# Designing a minibinder against a bacterial carrier domain

The target was a bacterial carrier domain-containing protein.

Target sequence: MGLDVVELVMAVEEEFSIEVNDEEAAQLATCGSLADYVVKQLRARGDTRTEDEVWTRLKDLIVEQLGVKADEVKREAKFYEDLGAG

Starting binder: SAMRDTLGLFVDYMLSHRFDEFRAIAQREREASRDPDAKRYFRHLRRASNFLEREADRVSPREFREQVERLHRFLDEKAAKIEARAAARAQ

Structure prediction before any mutation:
């Protein structure tokens, strides 16, 4: 897991007040998988934010942390192969 | 604050490869803290140390130093945000 993804995970944990262990983080290859994980964690604690609300905030974090364009951040986009995370 | 005190050790401990010692300090501070934001911050410090420990044998000393400094800046910004949020709640 590269430095860009480590920092992104920490930013996501701060934004959503959730925990993502390193083993789980290593399995999150795409933006969509990360979003689904965040929604799952929020639902587990009774948070009712919609999938769209989570996605909107998550896109902003990915743009900020990885320095990519917003139109590159699609659910199927892979952090390493497509977004140049390292 | 405990966050700032522990972060103040980060660069020296990572550059000297004292990863376990640093993580032990961060773990003790996490256990002592009652603030959920601070507890999460100490976990970030431990995660950063785990990452840098894996990198220490993989990258050049120059690249390793650059990673340490980058993570320090990132963690410094997070600590500042947590402190600002706490100060706003106290008003």
């Amino acid at each position: 897991m590269g430095l860009d993804v480590v920092e992104l995970v920490m930013a996501v944990e701060e934004e959503f007040s959730i925990e993502v262990n390193d083993e789980e983080a290593a399995q999150l290859a795409t933006c969509g998988s990360l979003a689904d994980y965040v929604v799952k964690q929020l639902r587990a604690r009774g948070d009712t934010r919609t999938e769209d609300e989570v996605w909107t905030r998550l896109k902003d974090l990915i743009v900020e942390q990885l320095g990519v364009k917003a139109d590159e951040v699609k659910r199927e986009a892979k952090f390493y192969e497509d977004l140049g995370a390292g | 604050s405990a966050m700032r005190d522990t972060l103040g050790l980060f660069v020296d401990y990572m550059l000297s490869h004292r990863f376990d010692e640093f993580r032990a300090i961060a773990q003790r501070e996490r256990e002592a803290s009652r603030d959920p934001d601070a507890k999460r911050y100490f976990r970030h410090l431990r995660r950063a140390s785990n990452f840098l420990e894996r990198e220490a044998d993989r990258v050049s000393p120059r690249e390793f130093r650059e990673q340490v400094e980058r993570l320090h800046r990132f963690l410094d910004e997070k600590a500042a945000k947590i402190e600002a949020r706490a100060a706003a709640r106290a008003q």

All structures and changes in binding described here were computed, and none was measured.

## 1. R43K/Q67R

The R43K/Q67R mutant was predicted to bind about as well as the starting design, which remained the incumbent. On binder helix 3, lysine preserved R43's salt bridges to target E13 and E19. On helix 4, arginine lay against target L3 as glutamine had. Both long, polar replacements apparently did the same jobs.

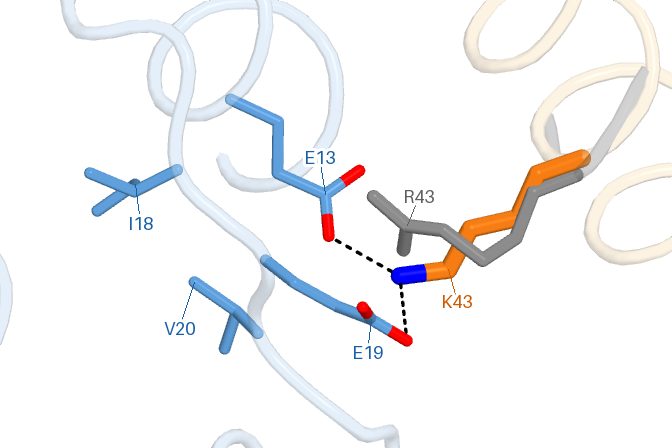
R43K with target E13, I18, E19 and V20; in close-ups, old side chains are gray, new ones orange and target residues blue. Here and below, any dashes link polar atoms that lie close in one sampled model; the text counts only contacts that most of the models share.

## 2. R40K/L71M

R40K/L71M was likely a major setback. On helix 3, R40 had rested against target E13, E14 and S17 and formed a salt bridge with E14; lysine only hydrogen-bonded to the E13 backbone. On helix 4, methionine kept L71's contact with target L3. Either the lost pairing or the altered hydrophobic shape could have mattered.

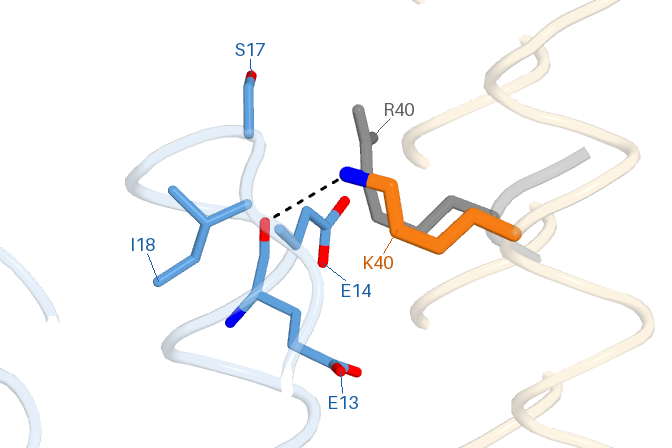
R40K with target E13, E14, S17 and I18.

## 3. F51M/L75I

With F51M/L75I, the modelled binder engaged the target far less readily. F51, on helix 3, had covered target G2, L3 and V6, and methionine lost G2. Isoleucine at 75, on helix 4, drew closer to target M10. A flat ring may suit the surface beside glycine better than a flexible chain.

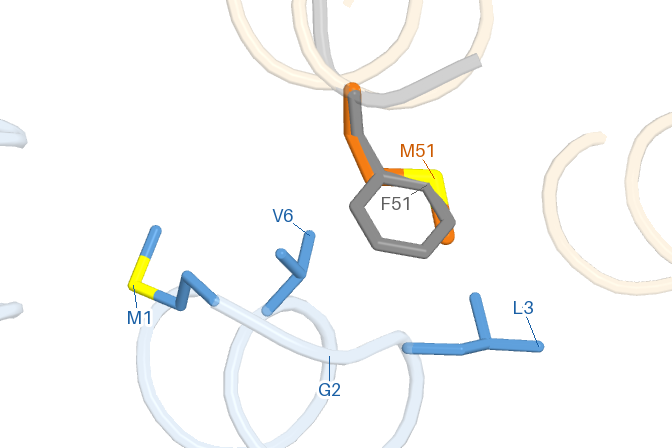
F51M with target M1, G2, L3 and V6.

## 4. R43E/F51N

Under R43E/F51N, the binder's predicted hold loosened sharply. Glutamate lost R43's salt bridges and brought negative charge near target E13 and E19. The small, polar asparagine retained only target V6 from F51's patch. Charge repulsion and poorer hydrophobic burial were both plausible causes.

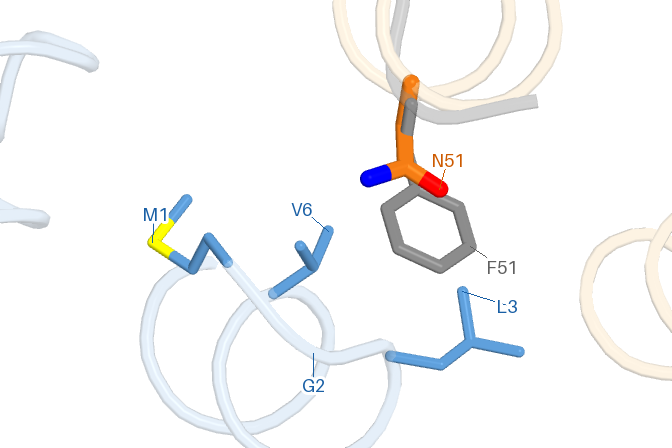
F51N with target M1, G2, L3 and V6.

## 5. F51M/L71Y

F51M/L71Y would probably compromise binding severely. Both original side chains had touched target L3, but the mutant could not be placed reliably on the target, so its contacts offered no explanation.

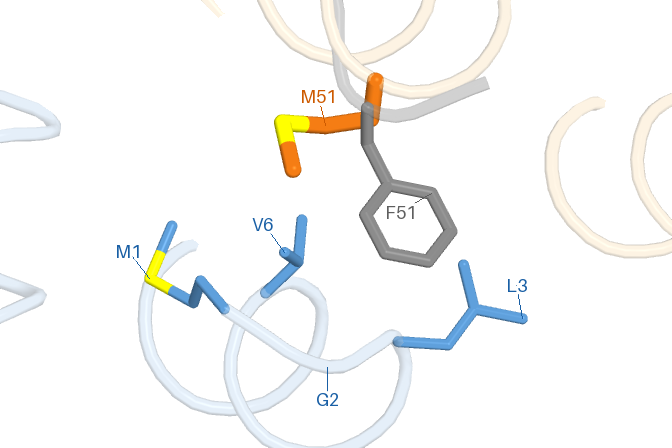
F51M with target M1, G2, L3 and V6.

## 6. R43F/F51K

With R43F/F51K, the complex was expected to form much less readily. Its binding geometry was also uncertain. Chemically, the mutations removed a positive charge beside target E13 and E19 and placed one beside hydrophobic L3 and V6, a plausible mismatch.

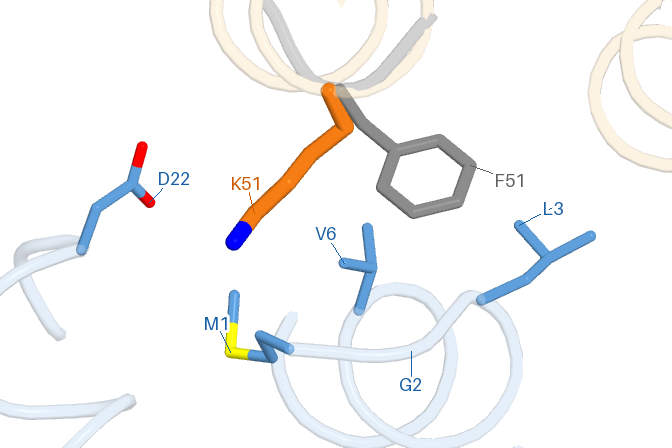
F51K, laid onto the incumbent's pose, with target M1, G2, L3, V6 and D22.

## 7. R70I/L75S

Against the incumbent, R70I/L75S was a much weaker predicted binder. Isoleucine on helix 4 kept R70's contact with target L3 but could not reproduce its salt bridges to D4 and E7. Serine gave up L75's slight contact with target M10. New hydrogen bonds from binder R40 and N50 apparently did not compensate.

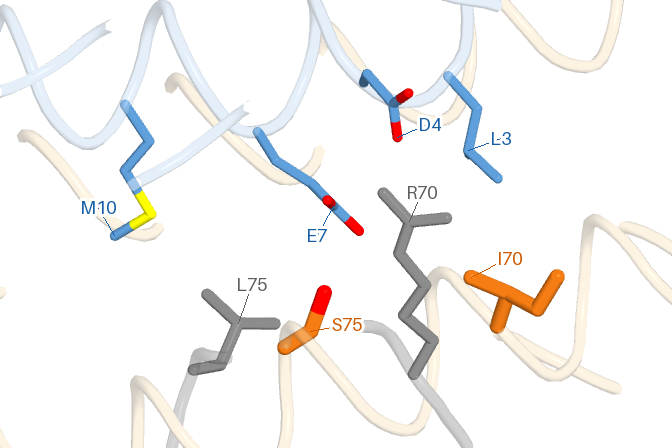
R70I and L75S with target L3, D4, E7 and M10.

## 8. R43A/H44R

R43A/H44R was likely a large step backward. Alanine lost R43's salt bridges and only grazed target E19. H44, on helix 3, had nestled against target M10, E13 and E14, hydrogen-bonding to both glutamates. Arginine touched the same residues but traded those bonds for a salt bridge to E13. Histidine's compact shape may have mattered more than added charge.

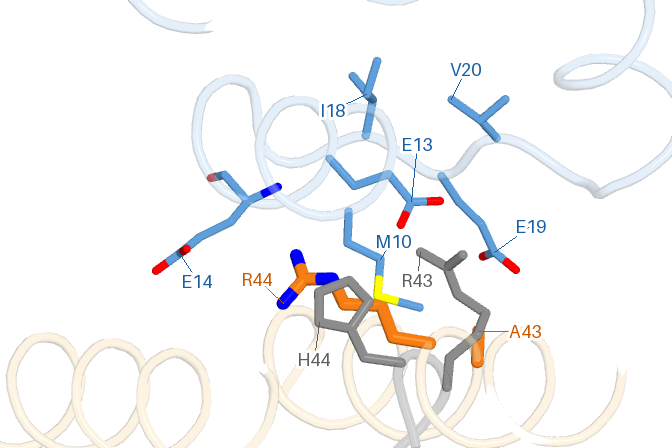
H44R and R43A with target M10, E13, E14, I18, E19 and V20.

## 9. R43L/F74V

Carrying R43L/F74V, the modelled binder engaged the target less readily. Leucine touched target E19 without R43's salt bridges. On helix 4, F74 had spanned target E7 and M10, whereas the shorter valine reached only E7. Binder R47 also lost M10, so poorer burial of that methionine may have contributed, although binder K78 moved against it.

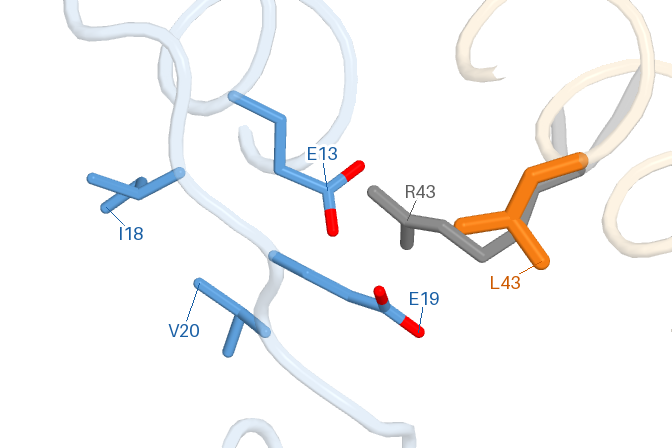
R43L with target E13, I18, E19 and V20.

## 10. R47L/Q67L

With R47L/Q67L, the predicted hold stayed about the same, and the incumbent was kept. R47, on helix 3, had touched target V6 and M10, paired with E13 and D22, and hydrogen-bonded to the V20 backbone. Both leucines merely brushed the target, while binder R40 gained a hydrogen bond to target S17. The contacts did not explain why so much could be spared.

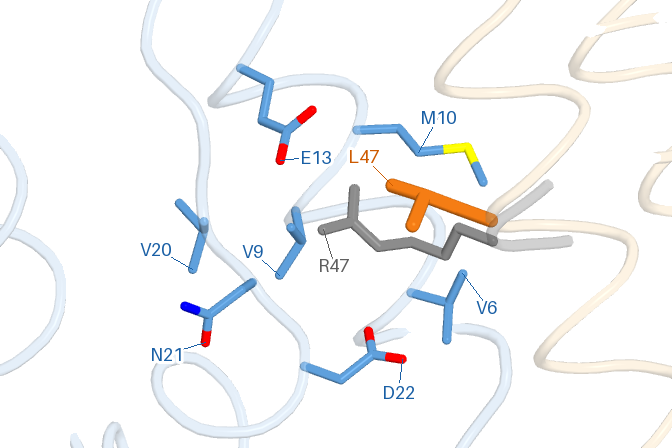
R47L with target V6, V9, M10, E13, V20, N21 and D22.

## 11. R47F/L71F

R47F/L71F would probably impair binding greatly. Phenylalanine at 47 replaced arginine's network with simple contact to target D22. At 71, the ring extended from target L3 to V6 and M10. Since R47's network had been dispensable in mutant 10, poor accommodation of either ring seemed a likelier cause than lost salt bridges.

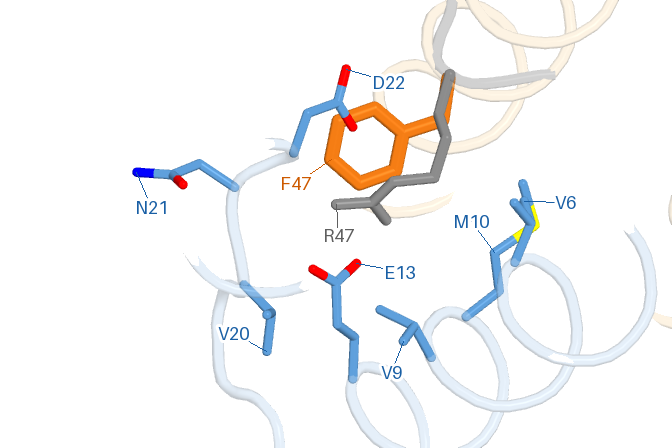
R47F with target V6, V9, M10, E13, V20, N21 and D22.

## 12. R43N/L71I

The R43N/L71I complex was expected to form far less readily. Asparagine, short and neutral, lost R43's contacts with target E13 and E19. Isoleucine still touched target L3, but binder H44 eased away from target E13, as in mutant 2. Leucine's exact shape might matter at 71, though it was never changed alone.

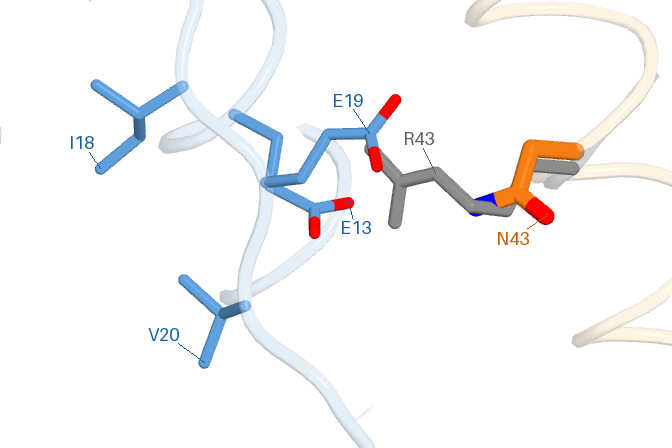
R43N with target E13, I18, E19 and V20.

## 13. D76S/K78Q

D76S/K78Q was a stronger predicted binder and became the incumbent, carrying both helix 4 mutations forward. K78 had only skimmed target A11 and E14, whereas glutamine settled against E14. Binder F74 gained target A11, and binder I82 gained E14. Position 76 made no lasting contact before or after, although removing an acid might help near so acidic a target.

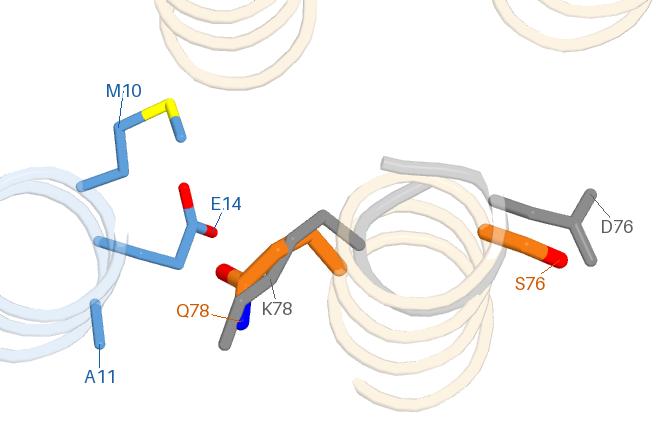
K78Q and D76S with target M10, A11 and E14.

## 14. H44W/R54E

H44W/R54E was likely a severe setback. Tryptophan touched target M10 and E14 and hydrogen-bonded to E13, but binder R40 lost packing against target E14 and S17, and binder R47 lost M10. The larger ring may have displaced its neighbors. Glutamate at 54, on helix 3, also removed a slight contact with target D22 and put like charges near each other.

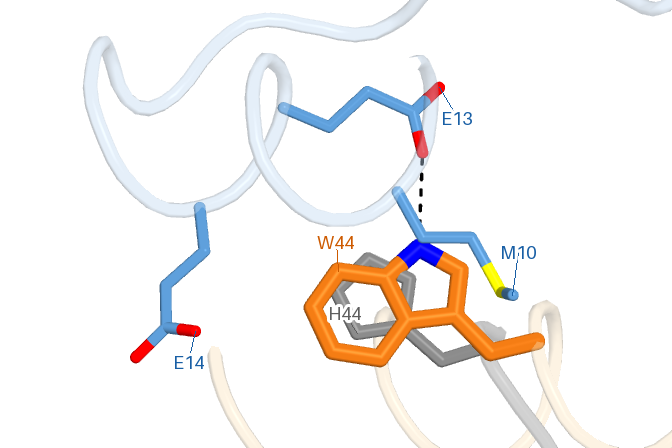
H44W with target M10, E13 and E14.

## 15. K81R/I82N

With K81R/I82N, the modelled binder engaged the target more readily, and this mutant became the incumbent. On helix 4, K81 had made no lasting contact, but arginine formed a salt bridge with target E14. Asparagine largely relinquished I82's contact there. Binder Q78 gained a hydrogen bond to E14 and binder R85 closed against it, while binder R40 lost its salt bridge. Helix 4 seemed to have taken over this glutamate, helped by arginine's broad charged tip.

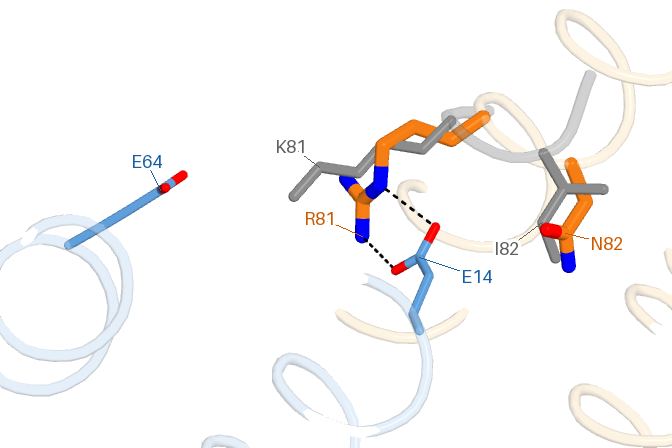
I82N and K81R with target E14 and E64.

## 16. R40A/R43Y

Under R40A/R43Y, the predicted hold was essentially unchanged, so the incumbent stayed. Alanine lost R40's contacts with target E13 and E14. Tyrosine gave up R43's salt bridges and only brushed target E13, V20 and N21. Binder R30 paired with target E19, perhaps compensating. Neither arginine appeared essential in this background, a caution against blaming earlier losses on these positions alone.

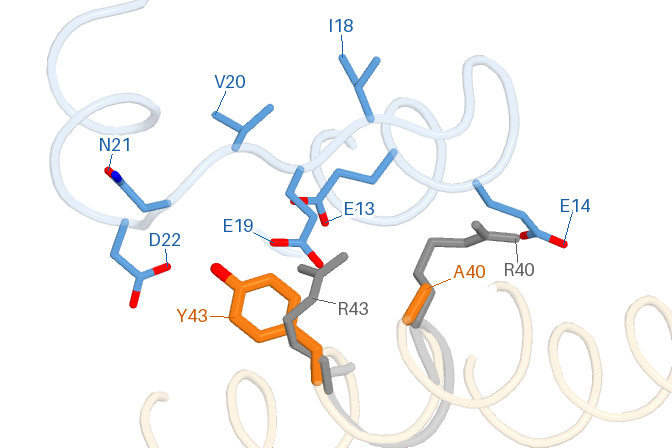
R43Y and R40A with target E13, E14, I18, E19, V20, N21 and D22.

## 17. Y41F/H44W

Y41F/H44W would probably compromise binding heavily. Position 41, on helix 3, had no lasting target contact with either ring. Tryptophan kept H44's contact with target M10 and its hydrogen bond to E13, and added E14. However, binder F74 lost target A11, and binder Q78 lost its hydrogen bond to E14. Bulk at 44 again seemed to disturb the surrounding fit.

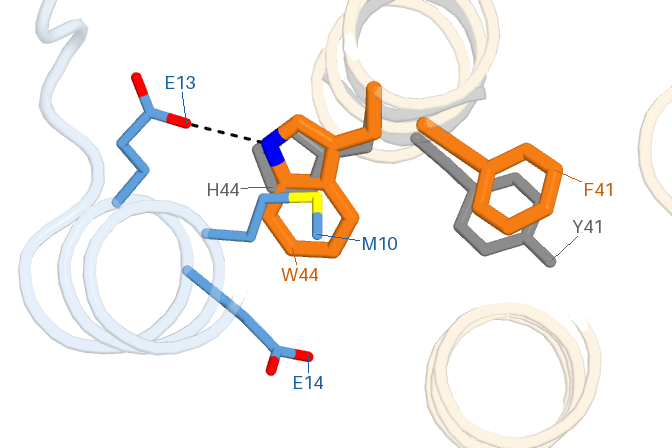
H44W with target M10, E13 and E14.

## What the predictions favored

The best design was mutant 15, carrying D76S/K78Q/K81R/I82N. It had a confidently modelled interface and was predicted to bind far better than the starting design.

Final binder: SAMRDTLGLFVDYMLSHRFDEFRAIAQREREASRDPDAKRYFRHLRRASNFLEREADRVSPREFREQVERLHRFLSEQAARNEARAAARAQ

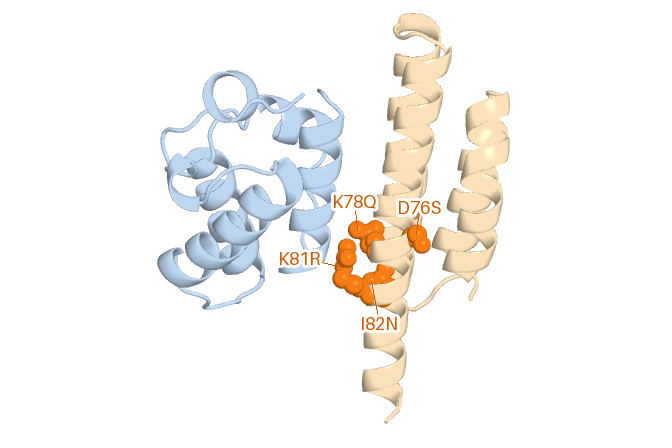
The final complex, with the target pale blue, the binder pale orange and side chains that differ from the start as orange spheres.

Because mutations came in pairs, individual preferences remained inferences. The predictions favored hydrophobic cover for target L3, V6 and M10, supplied by aromatic F51 and F74 and aliphatic L71, with compact H44 touching M10 and hydrogen-bonding to E13. Around this center they favored positive or hydrogen-bonding side chains: binder R70 for target D4 and E7, and binder Q78, R81 and R85 for target E14. Binder R40, R43, R47 and Q67 also contributed contacts but tolerated some replacements.

The changes to avoid, by these predictions, were larger residues at binder position 44, loss of the ring at 51 or 74, reshaping L71, removing the charge at 70, and probably adding acids opposite the target's own.